The target was the YpeA protein of Candidatus Methanoplasma termitum, or possibly one domain of it. Its binding site was a helical stretch bearing exposed hydrophobic and charged side chains, flanked by two proline-containing loops.

Target sequence: MEIVRACEDDLPEILALQRLAFYDNSIRYGDPNMPPMPQTLDELRAESKGKVFLKAIENGKIVGTIRGHMDGEICRVSKVMVLPDHQNRGIAHKLLDAIEDEFRVRVFELKTGYLDDKNIHLYKKVGYVLTGEKFWETETLCFVRMRKEKNSPP

The starting design was a 92-residue minibinder: SDKELSDEEKEEEIEEILEEIREILKEKGYSEEEIENAVSVAGNMLFIAAVLGSSRTFREFVKDVKEIFEEEDAPKAILIKFHTALKRKLFN

Predicted complex (target, then binder):
Amino acid sequence: MEIVRACEDDLPEILALQRLAFYDNSIRYGDPNMPPMPQTLDELRAESKGKVFLKAIENGKIVGTIRGHMDGEICRVSKVMVLPDHQNRGIAHKLLDAIEDEFRVRVFELKTGYLDDKNIHLYKKVGYVLTGEKFWETETLCFVRMRKEKNSPP
Amino acid sequence: SDKELSDEEKEEEIEEILEEIREILKEKGYSEEEIENAVSVAGNMLFIAAVLGSSRTFREFVKDVKEIFEEEDAPKAILIKFHTALKRKLFN
Repeated sequence: MEIVRACEDDLPEILALQRLAFYDNSIRYGDPNMPPMPQTLDELRAESKGKVFLKAIENGKIVGTIRGHMDGEICRVSKVMVLPDHQNRGIAHKLLDAIEDEFRVRVFELKTGYLDDKNIHLYKKVGYVLTGEKFWETETLCFVRMRKEKNSPP
Repeated sequence: SDKELSDEEKEEEIEEILEEIREILKEKGYSEEEIENAVSVAGNMLFIAAVLGSSRTFREFVKDVKEIFEEEDAPKAILIKFHTALKRKLFN
């Protein structure tokens, strides 16, 4: 397995993985059009111009992806996704390590569903801590923010 | 027997089945909002099958999608059956 930067030609495969990954959330929250389900390929292409996308590759296929971008002095990490049949193999952990190595900054932040205990547990293992922020993007979609400080002084 | 489909051929087939689904739901008396939600879900799932599946898997899923809409009278049941069918085709 290898983790490298994705290019524009990878975006259809990344979009398909994104739609598959967020489908379970659409069922859980009863909203088939919950973001990012409506995102088009052209919108993803536009988004990709301002972000670093990484792909995890096995046997010539994308099995996982992650993206990151600068927001001031903070790197925002988002869309950590692994194919269902490749989960629980440490791929998401490796994607998180790899995206953090792409940015030479002290502070990384992400948001995740407040009920997503599996992902919150993973982010804690990688060094993220809950900030205490809890916010609603829709009537049914609630997130928590988590933060990691790298190379922090004591 | 299992001809490879180009990306363009898959896109054309998706558009054809989505229009067929729209007509089926119209005939069943669903609202425009219900129709657009169901078409949106079907479109997302067909795209996943087209990109992540083989041409054989894609064709089989198109058939499953059509059968689900012909048999089911409830949008929520349709959503659940799509999830099951897609995961079965891609990961089994």

Every structure and binding effect described here was computed, and none was measured.

The starting binder met the target with two helices. In helix 2, F47, I48, V51 and L52 covered the target surface between P12 and L20, while N37, S40 and N44 made hydrogen bonds. In helix 4, L79 and H83 lay by target Y23, and F91 touched target L20, P84 and D85. Each mutant was built from, and compared with, the best design so far, called the incumbent.

## Mutant 1: position 91

Changing F to L at position 91 gave a weaker predicted binder. Leucine still touched target P84 and D85 but no longer reached L20. The larger ring probably bridged the target's helix and loop in a way leucine could not.

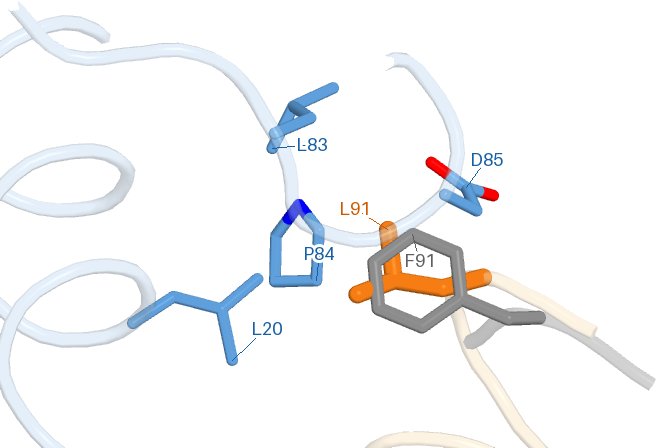
F to L at position 91 beside target L20, L83, P84 and D85, with the old side chain gray, the new one orange and target residues blue. These views use one predicted model apiece and draw its polar contacts as dashes; a bond that most other predictions lack is treated as absent in the text.

## Mutant 2: position 45

Predicted binding after M to Y at position 45 was about the same. Either side chain rested against target Y23. Binder L79 gained a contact with target P32, while binder N37 and S40 lost their hydrogen bonds to target N33, and binder N44 lost touch with target M37. The incumbent stayed.

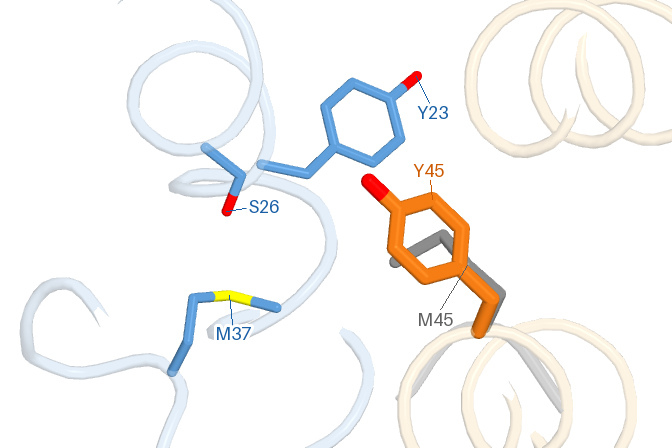
M to Y at position 45, with target Y23, S26 and M37.

## Mutant 3: positions 45 and 86

With M to Q at position 45 and L to A at position 86, the predicted advantage went to the incumbent. Glutamine kept the contact with target Y23, and alanine gave up leucine's faint touch on target L20. Both mutations reduced hydrophobic surface, a possible cause, but their effects could not be separated.

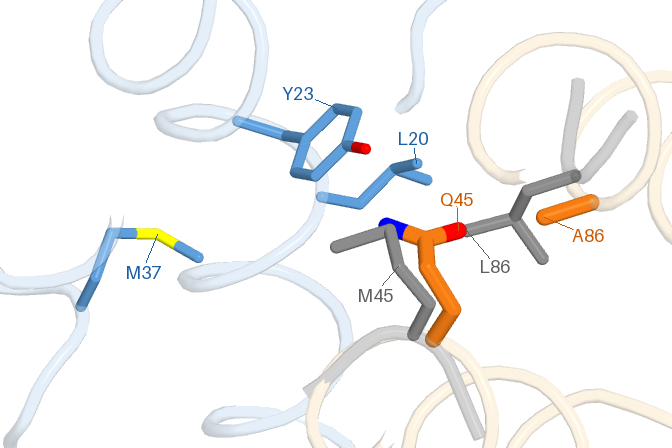
M to Q at position 45 and L to A at position 86, with target L20, Y23 and M37.

## Mutant 4: positions 37 and 48

With N to Y at position 37 and I to L at position 48, the modeled interaction lost a great deal of strength. Binder N37 had touched target P32 and hydrogen-bonded to N33, while binder I48 had nestled among target A16, R19 and L20. The mutant could not be placed reliably, so either the added bulk or the altered branching might have been responsible.

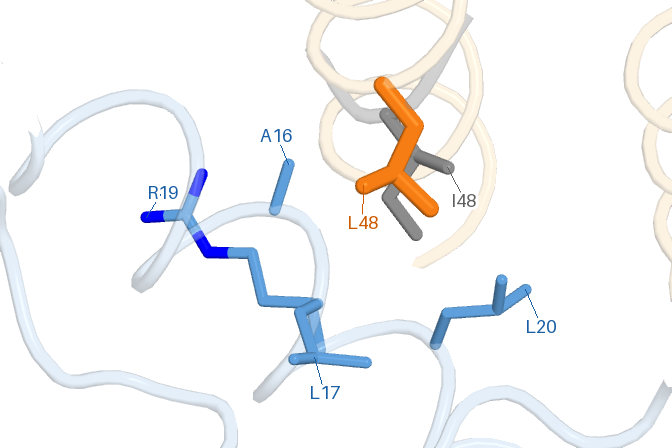
I to L at position 48, with target A16, L17, R19 and L20.

## Mutant 5: position 52

According to the model, L to Y at position 52 probably impaired recognition of the target. Tyrosine kept leucine's contact with target A16 and also reached K61 and L83, but binder F91 lost its contact with target P84. The large ring may have gained its contacts at the expense of the neighboring fit.

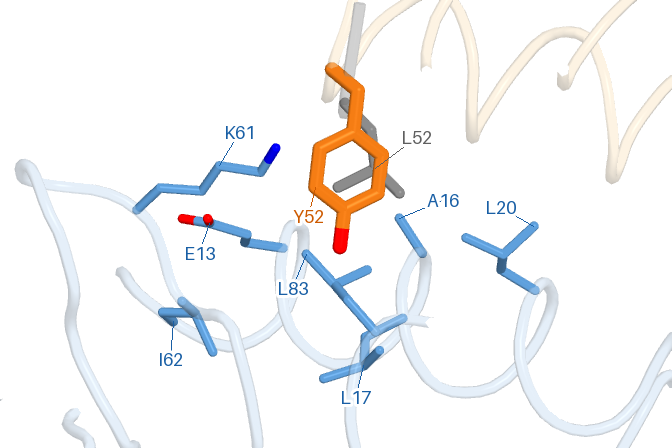
L to Y at position 52, with target E13, A16, L17, L20, K61, I62 and L83.

## Mutant 6: positions 40 and 79

When S to E at position 40 and L to F at position 79 were modeled, the complex was greatly stabilized, and this mutant became the incumbent. Leucine had made only a backbone hydrogen bond to target Y23, whereas phenylalanine lay against target Y23, I27 and M34, a hydrophobic patch suited to an aromatic ring. Glutamate gave up serine's hydrogen bond to target N33 and only grazed M37.

Binder N44 also gained packing and a hydrogen bond with target Y23, while binder N37 lost its bond to target N33 and binder V41 left target P32. The ring was the more obvious explanation, but neither mutation was tested alone.

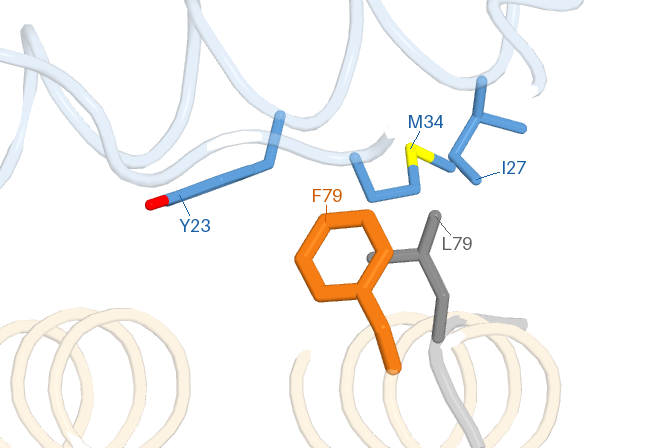
L to F at position 79, with target Y23, I27 and M34.

## Mutant 7: positions 48 and 52

Introducing I to V at position 48 and L to M at position 52 produced a weaker predicted binder. The shorter valine held target A16 and R19 but lost L20. Methionine kept target A16 and added L83, without the backbone hydrogen bond to target K61 that L52 made in the incumbent. Binder N44 gained a bond to the backbone of target M37. Uncovering L20 may have been the cost, though the pair left that uncertain.

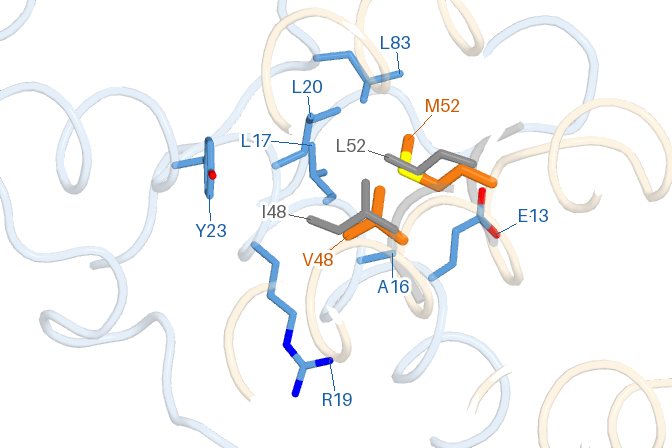
I to V at position 48 and L to M at position 52, with target E13, A16, L17, R19, L20, Y23 and L83.

## Mutant 8: position 91

Computed binding after F to I at position 91 was far weaker. Isoleucine kept none of the ring's steady contacts with target L20, P84 and D85, and the binder shifted. Binder L90 moved onto target L20 and binder F79 made a backbone hydrogen bond to target Y23, but binder N44 lost its hold on Y23. As with leucine, a smaller aliphatic side chain seemed unable to span this site.

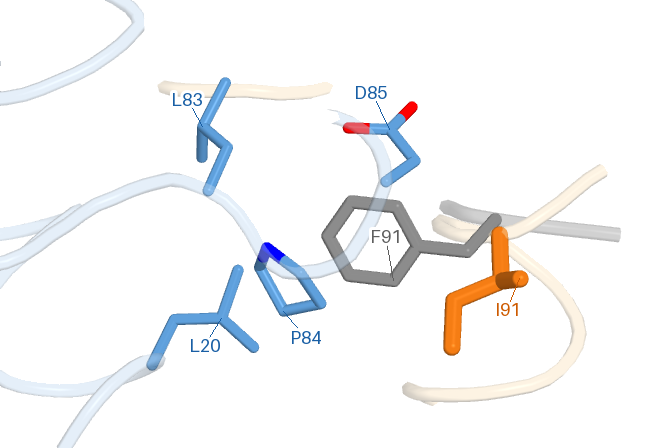
F to I at position 91, with target L20, L83, P84 and D85.

## Mutant 9: positions 51 and 79

Against V to L at position 51 and F to Y at position 79, the incumbent had a large predicted advantage. Binder V51 had sat on target E13 and A16, and binder F79 on target Y23, I27 and M34. No trustworthy arrangement emerged for the mutant. Leucine may have crowded the target helix, or the hydroxyl may have suited the hydrophobic patch poorly.

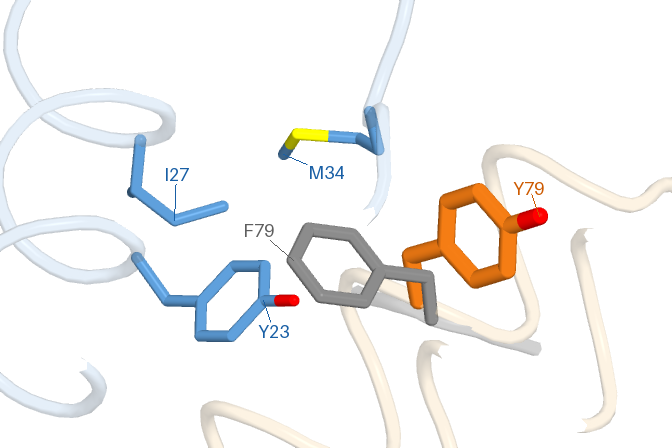
F to Y at position 79, laid onto the incumbent's pose, with target Y23, I27 and M34.

## Mutant 10: positions 47 and 52

With F to Y at position 47 and L to M at position 52, the predicted interaction fell far below the incumbent's. Tyrosine kept the contacts with target P12, L15, A16 and R19 and added a hydrogen bond to the P12 backbone. Methionine lost the bond to target K61 but spread from A16 to L17, L20 and L83.

Binder V41 regained target P32 and binder F79 made a backbone bond to target Y23, while binder N44 lost both its packing and its bond with Y23. That loss may have mattered more than the local gains.

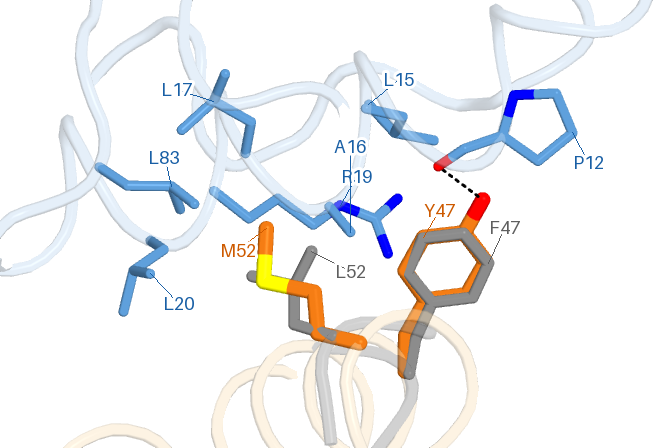
F to Y at position 47 and L to M at position 52, with target P12, L15, A16, L17, R19, L20 and L83.

## Mutant 11: positions 48 and 52

In the model, I to L at position 48 with L to E at position 52 probably impaired recognition severely. Both original side chains had covered target A16, and the mutant had no dependable placement. A charge on this hydrophobic surface was a plausible cause, but leucine at 48 had also been present when mutant 4 could not be placed.

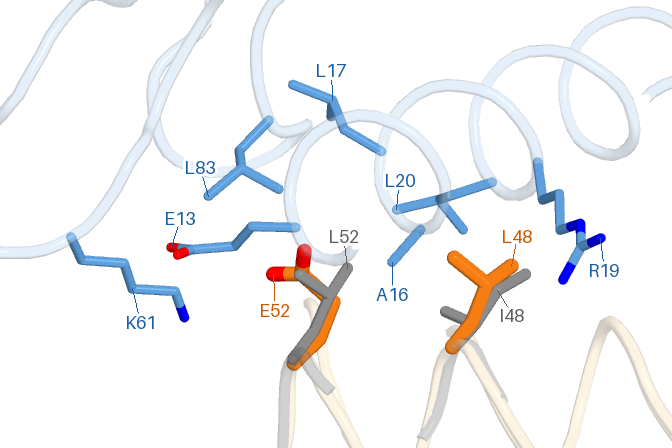
I to L at position 48 and L to E at position 52, laid onto the incumbent's pose, with target E13, A16, L17, R19, L20, K61 and L83.

## Mutant 12: positions 47 and 86

When F to Y at position 47 and L to F at position 86 were modeled, the complex was greatly destabilized. Tyrosine again bonded to the backbone of target P12, this time losing its packing there, while phenylalanine at 86 made fuller contact with target L20. Binder N44 again lost target Y23. The repeat suggested that tyrosine at 47 disturbed the fit, although it was never tested alone.

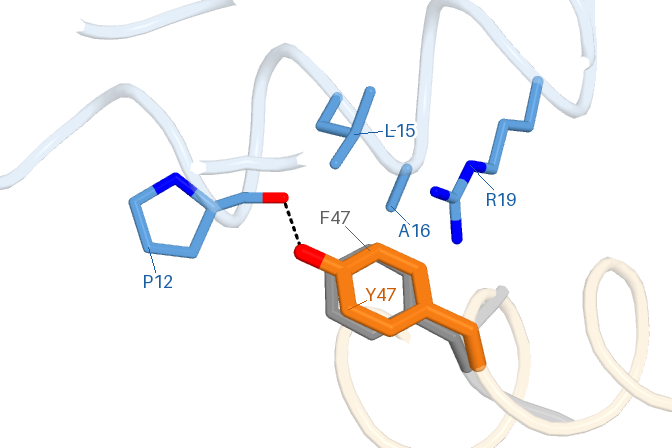
F to Y at position 47, with target P12, L15, A16 and R19.

## Mutant 13: position 44

Changing N to D at position 44 gave a stronger predicted binder, which became the incumbent. Asparagine had touched and hydrogen-bonded to target R19 and Y23. Aspartate kept the packing and the Y23 bond, and formed a salt bridge with R19. The gain probably came from adding a complementary charge with almost no change in shape.

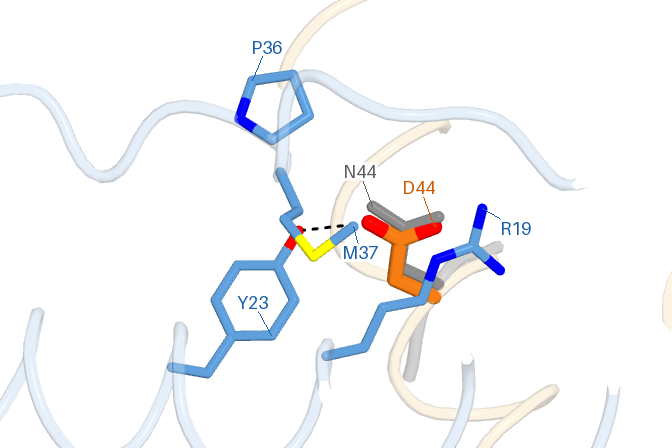
N to D at position 44, with target R19, Y23, P36 and M37.

## Mutant 14: positions 47 and 52

Predicted binding after F to M at position 47 and L to I at position 52 was far weaker. Methionine held none of the ring's contacts with target P12, L15, A16 and R19. Isoleucine kept target A16 and made a backbone bond to K61, but lost L17, which leucine touched in this incumbent. Binder K76 also lost a hydrogen bond to the backbone of target P32. Losing the ring's broad footprint seemed the likeliest cause, though it was not isolated.

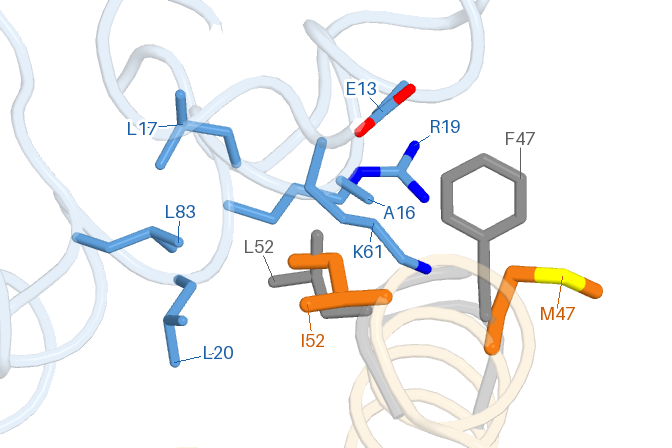
F to M at position 47 and L to I at position 52, with target E13, A16, L17, R19, L20, K61 and L83.

## Mutant 15: position 82

For F to M at position 82, the predicted advantage went to the mutant, which became the incumbent. Neither side chain made steady contact with the target, and binder K76 lost its bond to the backbone of target P32. The contacts did not explain the gain, which may have reflected packing within the binder.

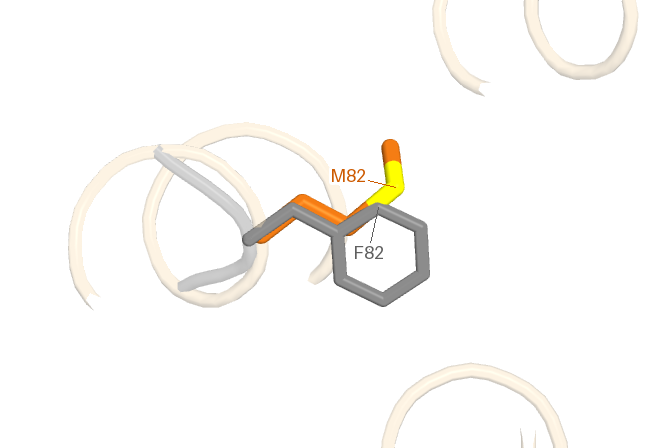
F to M at position 82, with no target residue close enough to be drawn.

## Mutant 16: position 86

With L to K at position 86, the modeled interaction lost much of its strength. Leucine had only brushed target L20, yet the mutant could not be placed with confidence. Position 86 may have helped support helix 4, a role poorly suited to a charged side chain.

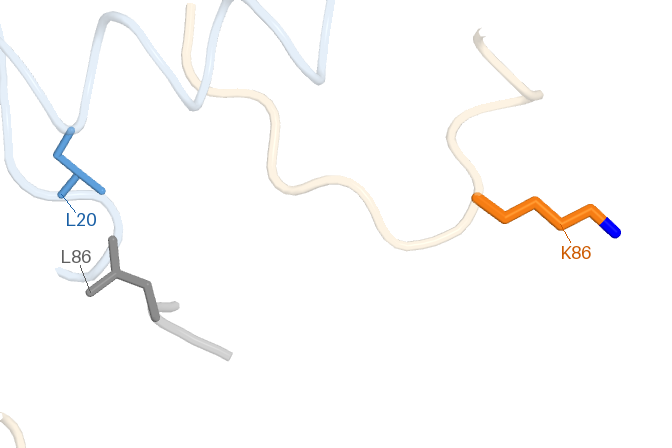
L to K at position 86, laid onto the incumbent's pose, with target L20.

## The resulting design

The best design was mutant 15, carrying S to E at position 40, N to D at position 44, L to F at position 79 and F to M at position 82. Its interface was modeled with confidence, and it was predicted to bind far better than the start.

Final sequence: SDKELSDEEKEEEIEEILEEIREILKEKGYSEEEIENAVEVAGDMLFIAAVLGSSRTFREFVKDVKEIFEEEDAPKAIFIKMHTALKRKLFN

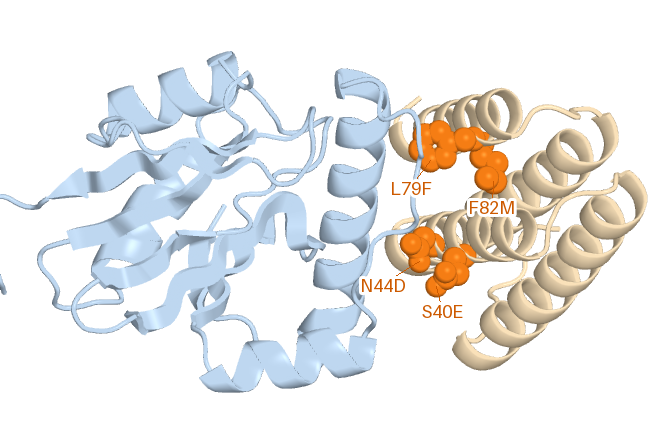
The whole final complex, with the target pale blue, the binder pale orange and side chains that differ from the start as orange spheres.

## What the target wanted

The predictions favored hydrophobic coverage of the target helix, with phenylalanines at binder position 47 against target P12, L15, A16 and R19, at 79 against target Y23, I27 and M34, and at 91 between target L20 and the L83 to D85 loop. Among these rings they favored keeping binder I48, V51 and L52 around target A16. The evidence was most direct at 91 and 52, since the other positions changed only in pairs.

For polar contacts, they favored aspartate at binder position 44, paired with target R19 and Y23. Binder H83 and K87 engaged target D24 in the final model but were never varied. Position 45 accepted methionine or tyrosine, methionine was preferred at 82, and glutamate at 40 was carried forward without separate evidence.

The predictions argued against smaller aliphatic residues at 91, tyrosine at 52 and lysine at 86, and less directly against replacing F47 or I48, adding a hydroxyl at 79 or putting a charge at 52. Extra local contacts repeatedly accompanied weaker predicted binding when established contacts, such as those of positions 44 and 91, were lost.